Student: The target is UPF0178 protein PP_5221, or possibly one domain of it: MRVWIDADACPKAAKDLIVKFALKRKFEVVMVAGQAVAKPAFAIVRLIVVPSGMDAADDYIVEHAVPGELVICSDVPLADRLVKKGVAALDPRGREFDERNMGDRLAARNLFTELREQGQVGGGQAAYGEREKQAFANALDRIIARLSKG

The starting design is a nanobody: DVQLVESGGGLVHPGGSLRLSCAASGRTSSLIGWGWFRQAPGKDREFVAAIIPIFGIIYYADSVQGRFTISRDNDKNSVYLQMNSLKPEDTAVYYCAAYLASRRRRSGSIVTYWGRGTQVTVSS

Co-folded model of the target and the binder:
Amino acid sequence: MRVWIDADACPKAAKDLIVKFALKRKFEVVMVAGQAVAKPAFAIVRLIVVPSGMDAADDYIVEHAVPGELVICSDVPLADRLVKKGVAALDPRGREFDERNMGDRLAARNLFTELREQGQVGGGQAAYGEREKQAFANALDRIIARLSKG
Amino acid sequence: DVQLVESGGGLVHPGGSLRLSCAASGRTSSLIGWGWFRQAPGKDREFVAAIIPIFGIIYYADSVQGRFTISRDNDKNSVYLQMNSLKPEDTAVYYCAAYLASRRRRSGSIVTYWGRGTQVTVSS
């Protein structure tokens, strides 16, 4: 079982938690990025740098991740593609994507884009603190356990 | 269909406060966000504030940043606008907007519903 990370969009704290879980639970971690990024020096962690271009990292993940595996990502279109092929998807704030919530998430993302295009963007994103880390850890633990049984 | 009812408008002196409420009823299961807009006499409707709960995102127009606070109560299908340090230029009809995910053929499409508005007047 492998866990894939969209490394360009994943907070460092979330990556650290994933690696900690991988060392404890003995699963491979594959980081995919559009350019070289730092990776932990552990045999179970791989970095794949894909050729530059729009969505090249996303395309790689969708092509190679299979049912029974997990992708950590925050990009809603990527998660939609993964869920449609039966690959589990979890955002770094502990929310698992599924068919039931995908339409609402896509609409919310499009609303954000619409408001930004109207020149109304000025709010900050919520911090990634201990509450968010705990929610992510809990979700990660649950999903890894689920996928290990299948 | 969704119906929106604004309340809480009124007359207030400069420096005062008002809290606007907007309650949504009807088919609200696909509600993904809320907005407040306002329209002063002779001017175009302008954005005031928005909230997109699924992303934890809140936006304010520059003119109200630090003075206005948008919040919501999910259990009551309601959004609020707390308006502090009101100025005469805040005088307008304030409109609530509800943003819903469309369940039709195009995933990610948005349907917007508007309230009838509530008058806010800031005057000496």

How does it sit on the target?

Tutor: The model finds no placement it can trust. All the structures and binding effects here come from computation, not experiment. Residues are numbered sequentially along each chain, without an antibody numbering scheme.

Student: The first mutant is F55D/Y59V in CDR2 with S109N in CDR3, so the old residues have no known contacts. What happens?

Tutor: It ranks higher and becomes the current lead. A pose emerges: binder D55 forms a salt bridge with target R105, V59 packs against target F112 and V121, and N109 grazes target A107. Pairing an acid with an arginine plausibly helps, but the three changes share the credit.

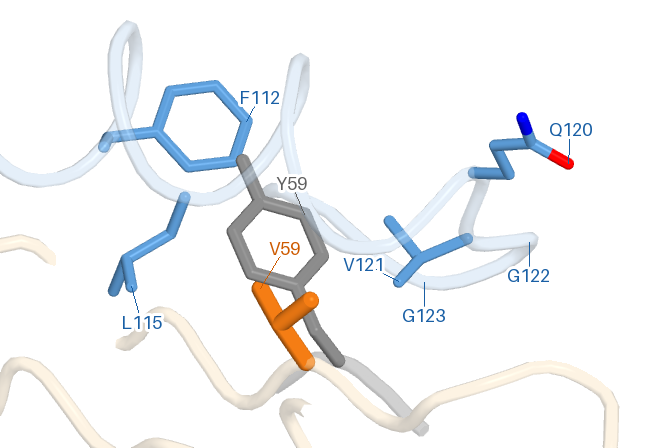
Y59V near target F112, L115 and V121, with the old side chain gray, the new one orange and target residues blue. In every panel, a dashed line is a polar contact in that particular model; a bond that most other predictions lack is treated as absent in the text.

Student: What about G56L/R103K/G108A? Binder G56 brushes target A126. In CDR3, R103 has no lasting partner, and the backbone of G108 hydrogen-bonds to target N110.

Tutor: The predicted effect is negative, and the pose becomes uncertain. Glycine fits tight spaces and unusual backbone bends, so losing either one could be responsible.

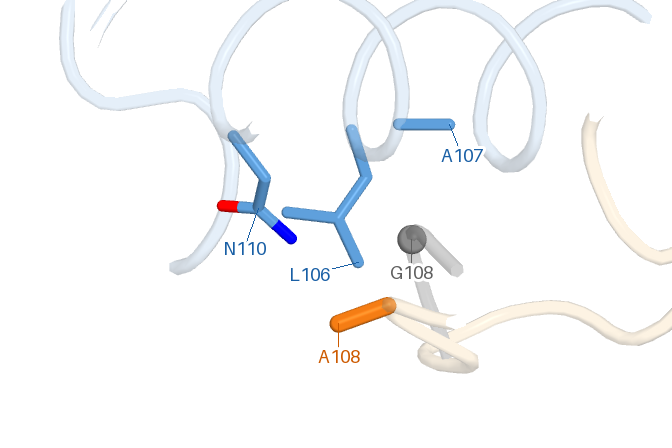
Binder G108A near target L106, A107 and N110.

Student: And S30I/I52V/Y99M? Binder S30, in CDR1, just reaches target D104. I52, in CDR2, lies against target A108, L111 and F112, and Y99, in CDR3, also rests on L111.

Tutor: This mutant is far less likely to bind, by the model, and has no dependable pose. Two residues covering target L111 shrink together, which may loosen the hydrophobic packing on that helix.

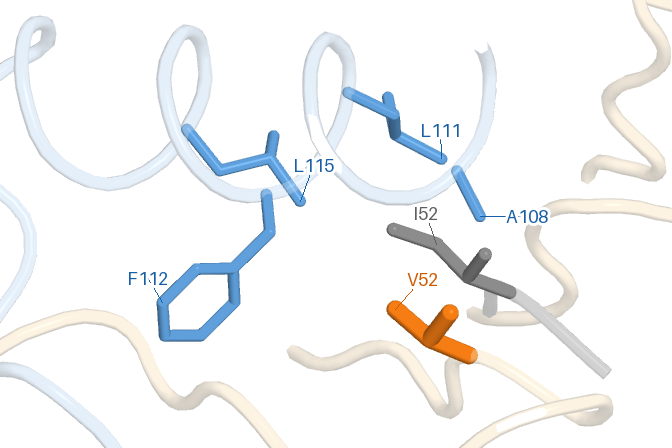
Binder I52V near target A108, L111, F112 and L115.

Student: Take I52V/Y99W/R106Y/S107I. Besides those packing positions, it changes binder R106, which forms salt bridges with target D80 and E99 and leans on K84 and M102. Binder S107 skims target N110.

Tutor: It ranks lower, with no clear placement. Tyrosine cannot replace arginine's positive charge beside those acids. That is a likely cost, though the other changes confound it.

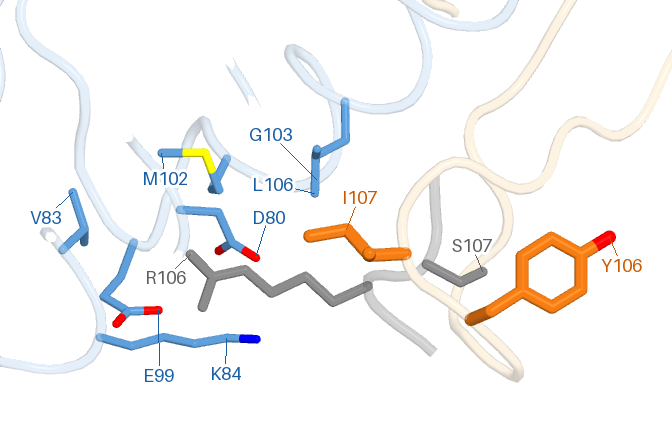
Binder R106Y/S107I near target D80, K84, E99 and M102.

Student: How does S30D/I52T/A101Q fare? Binder S30 and I52 sit as before, and A101, in CDR3, lightly meets target G103, D104 and A107.

Tutor: The predicted effect is strongly negative, and the model cannot settle on a pose. Threonine brings a hydroxyl to a greasy patch, aspartate may repel target D104, and glutamine needs more room than alanine. Any could contribute.

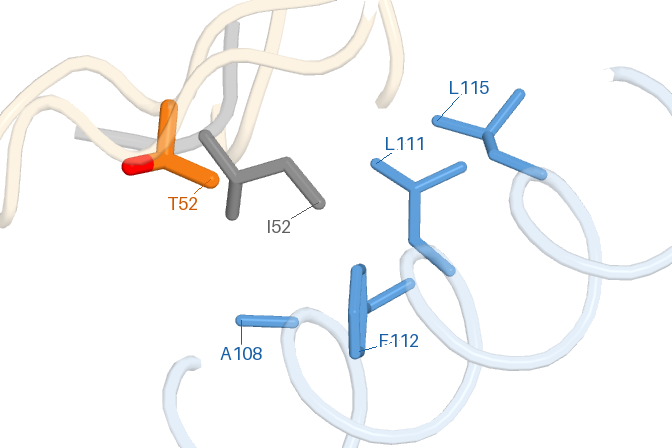
Binder I52T near target A108, L111, F112 and L115.

Student: What of I54R/I57V/A101G? In CDR2, I54 packs against target R105 and makes a backbone hydrogen bond to target R95, while I57 rests on target F112. A101 has those light contacts around target D104.

Tutor: It ranks much lower and loses its defined placement. An arginine beside two target arginines probably meets repulsion, and the other changes trim away packing surface.

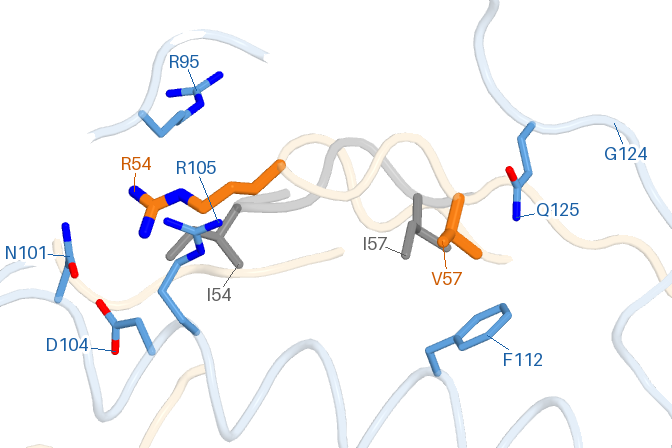
Binder I54R/I57V near target R95, R105 and F112.

Student: Then I32S/I58Q/A101V/G108A? Binder I32, in CDR1, covers target D104, A107, A108 and L111, and I58, in CDR2, grazes target G124. Binder A101 and G108 again lie by target D104 and N110, respectively.

Tutor: By the model, binding is much less likely, and no reliable pose remains. Serine probably cannot cover the helix as isoleucine does, while binder positions 101 and 108 both gain bulk close to it.

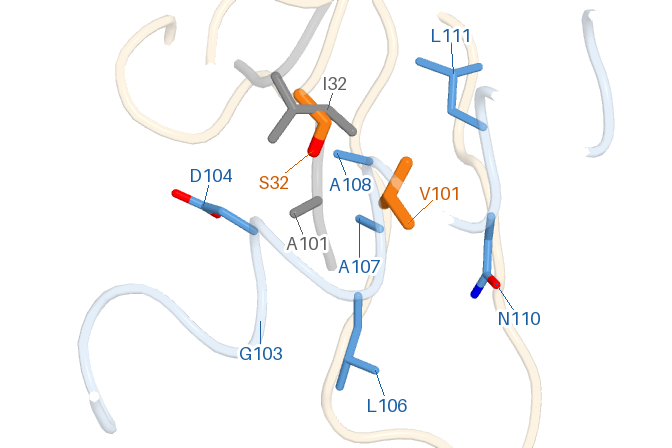
Binder I32S/A101V near target D104, A107, A108 and L111.

Student: What does G108L do alone, at the glycine whose backbone bonds to target N110?

Tutor: It ranks lower and leaves the pose unresolved, so here the cost belongs to one position. Leucine has the same backbone carbonyl and amide, which suggests that crowding or a changed loop shape is the problem. That also fits both mutants containing G108A.

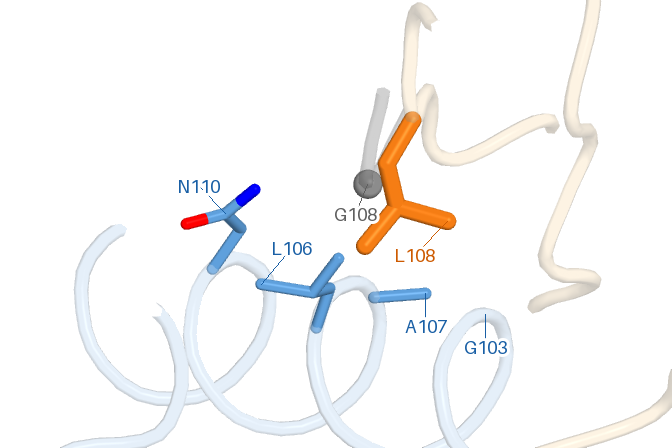
Binder G108L near target G103, L106, A107 and N110.

Student: Consider I32V/I57D/S107T. Binder I32 covers the helix around target A107, I57 meets target F112, and S107 has marginal contact with target N110.

Tutor: The predicted effect is negative, with no trustworthy pose. Aspartate is a poor partner for a phenylalanine ring, but this mutant cannot show which change matters.

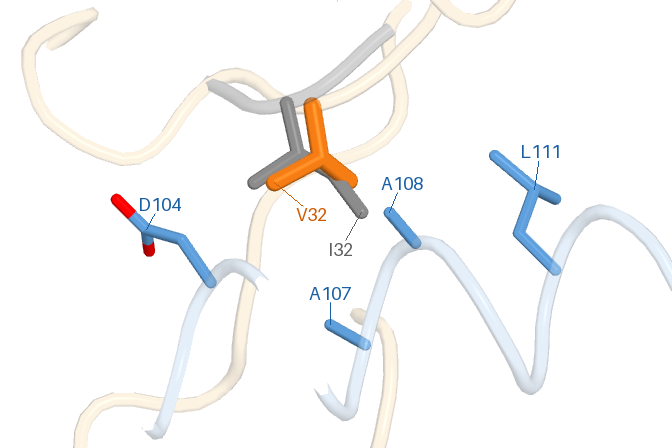
Binder I32V near target D104, A107, A108 and L111.

Student: And I52T/G56A/Y99G/A101S? Binder I52 and Y99 share target L111, while G56 and A101 lightly touch target A126 and D104, respectively.

Tutor: It ranks far lower, and its placement is uncertain. Removing the tyrosine ring while making position 52 smaller and more polar probably strips much of the cover from target L111.

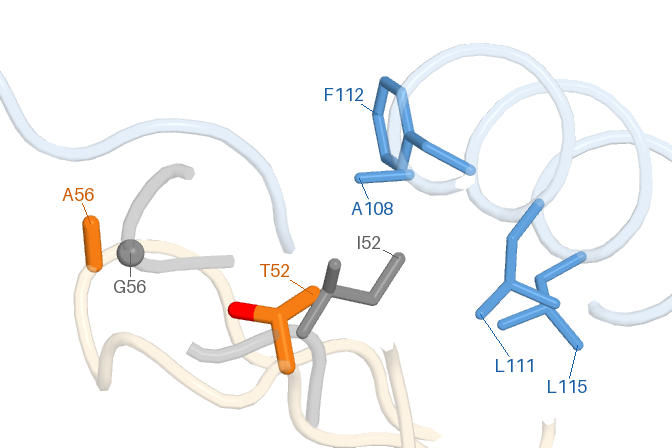
Binder I52T/G56A near target A108, L111, F112 and L115.

Student: What about R103N alone? That binder arginine holds no steady contact.

Tutor: The predicted effect is about neutral, so the current lead stays. Asparagine finds no regular partner either, suggesting that this pose has little need of the arginine.

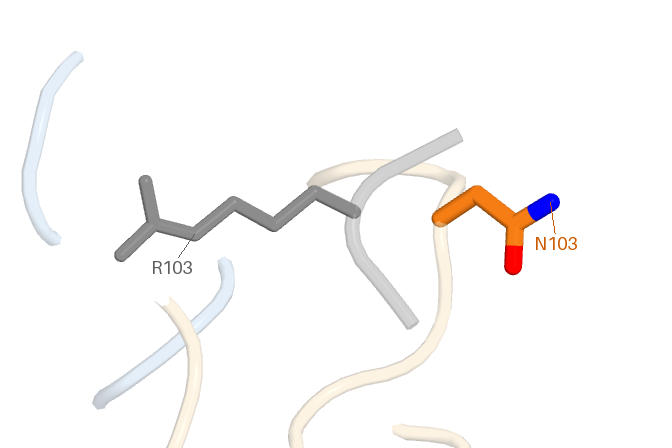
Binder R103N, with no target residue close enough to be drawn.

Student: How about I32V/I57D/V59Y/S102D? Binder I32 covers the helix, I57 and V59 share target F112, and V59 also meets target V121. S102, in CDR3, has no stable contact.

Tutor: It ranks about level, and is not carried forward. Binder V32 keeps target D104 and A107 but loses A108 and L111. Y59 packs where valine does, while D57 and D102 have no steady partners. So I32V/I57D can be tolerated, although the contacts don't explain why it fares better here than with S107T.

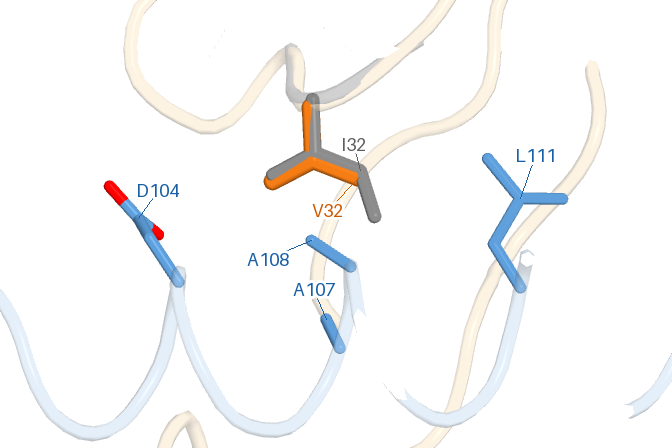
Binder I32V near target D104, A107, A108 and L111.

Student: And I110V? This CDR3 isoleucine packs against target A107, N110 and L111.

Tutor: By the model, it is about as likely to bind, and the current lead is unchanged. Valine keeps target A107 and L111 but lets go of N110, and binder I32 also loses target L111. Those particular contacts seem dispensable.

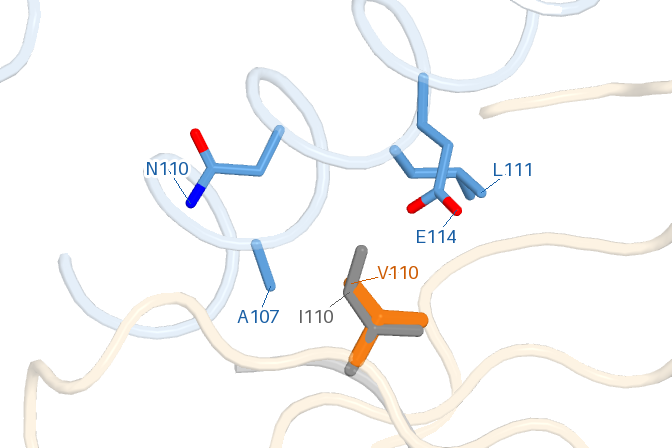
Binder I110V near target A107, N110 and L111.

Student: What happens with I52P/I54Y/R103L/I110V? Binder I52 and I110 both meet target L111, I54 lies by target R95 and R105, and R103 has no fixed partner.

Tutor: The predicted effect is large and negative, with no convincing pose. Since I110V is neutral alone, suspicion falls on the others. Proline may distort CDR2 while giving up isoleucine's packing, and tyrosine may fit poorly by the target arginines.

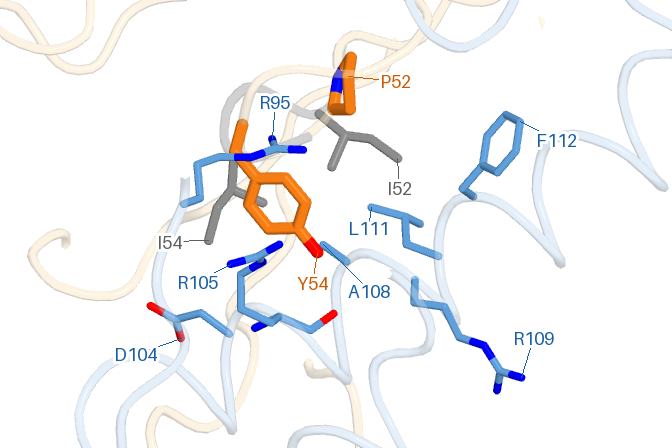
Binder I52P/I54Y near target R95, R105, L111 and F112.

Student: What of I32V/I58T/R103N/I110V? Binder I32 and I110 lie against the helix at target A107 and L111, I58 only brushes target G124, and R103 is unpartnered.

Tutor: It ranks far higher and becomes the current lead. Binder T58 makes a backbone-to-backbone hydrogen bond with target G122, and N103 packs on target G103 and hydrogen-bonds to D104. V32 keeps target D104, A107 and A108, and V110 keeps A107 and L111.

The interface shifts elsewhere too. Binder A50 and I52 gain target L115, and framework F47 reaches target Q118, while I52 leaves target A108 and D55 loses its salt bridge to target R105.

Threonine suits an extended backbone, so it may help CDR2 pair with the target's strand. R103N and I110V are each neutral alone, but I58T is never isolated, and the gain may need the combination.

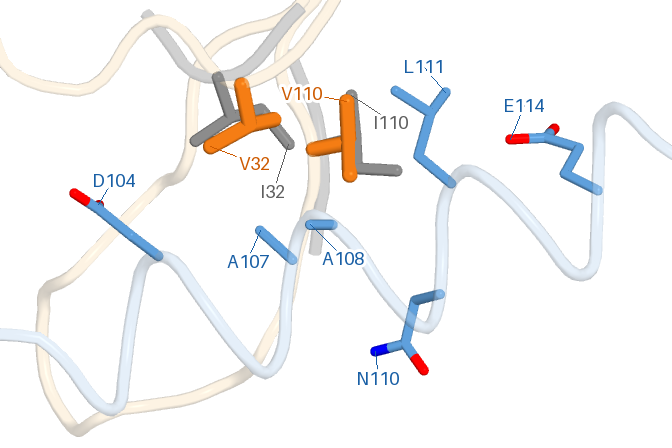
Binder I32V/I110V near target D104, A107, A108 and L111.

Student: On that design, what does S102D do? The binder serine has no persistent contact.

Tutor: The mutant is more likely to bind, by the model, and becomes the current lead. The aspartate has no steady partner either, so the contacts don't explain the gain. An effect on CDR3 shape or overall charge is possible.

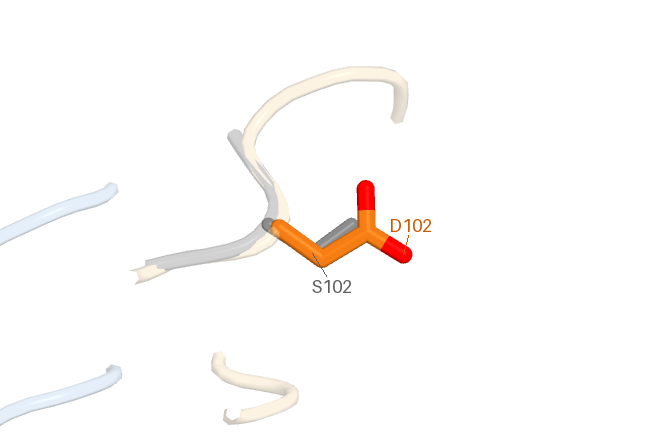
Binder S102D, with no target residue close enough to be drawn.

Student: And A50L/G56N/A101W/V110F? Binder A50, in CDR2, packs on target L115, and G56 now pairs its backbone with target G124. A101 rests on target D104, and V110 on target A107.

Tutor: It ranks much lower, and the model can no longer place it reliably. Every change enlarges a residue already touching the target, so crowding is the likely cause.

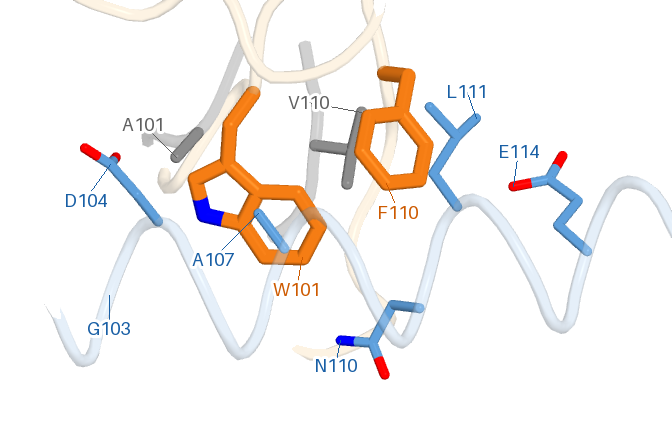
Binder V110F/A101W near target D104, A107, N110 and L111.

Student: Which design is best overall?

Tutor: The one combining F55D/Y59V/S109N, I32V/I58T/R103N/I110V and S102D. It ranks far above the start, with a moderately confident predicted interface: DVQLVESGGGLVHPGGSLRLSCAASGRTSSLVGWGWFRQAPGKDREFVAAIIPIDGITVYADSVQGRFTISRDNDKNSVYLQMNSLKPEDTAVYYCAAYLADNRRRSGNVVTYWGRGTQVTVSS

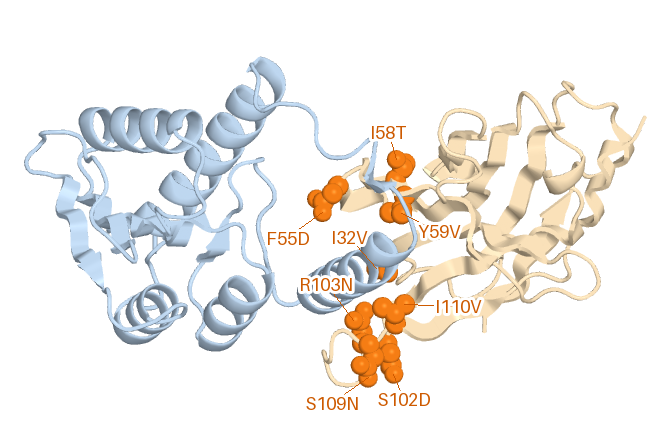
The final complex, with the target pale blue, the binder pale orange and side chains that differ from the start as orange spheres.

Student: So what does this target want from a binder?

Tutor: The predictions favor hydrophobic cover for the target helix carrying A107, A108, L111, F112 and L115. Binder I52 and Y99 supply it, along with F47, I57 and compact residues at 32, 50, 59 and 110. Every mutant changing I52 or Y99 ranks lower, though always alongside other changes.

They also favor backbone pairing along the target's strand and following loop: binder Y60 with target Q120, T58 with target G122, and G56 with target G124. Polar partners surround this core. Binder R106 bridges to target D80 and E99, despite the like charge of nearby K84. Binder D55 ends up paired with target R95, and N103 with target D104. Aspartate at binder 102 is favored without a visible partner.

The clearest thing to avoid is bulk at binder G108. Combined changes also argue against replacing G56 or A101, putting a positive charge at 54, removing the one at 106, or enlarging several close-packed residues at once.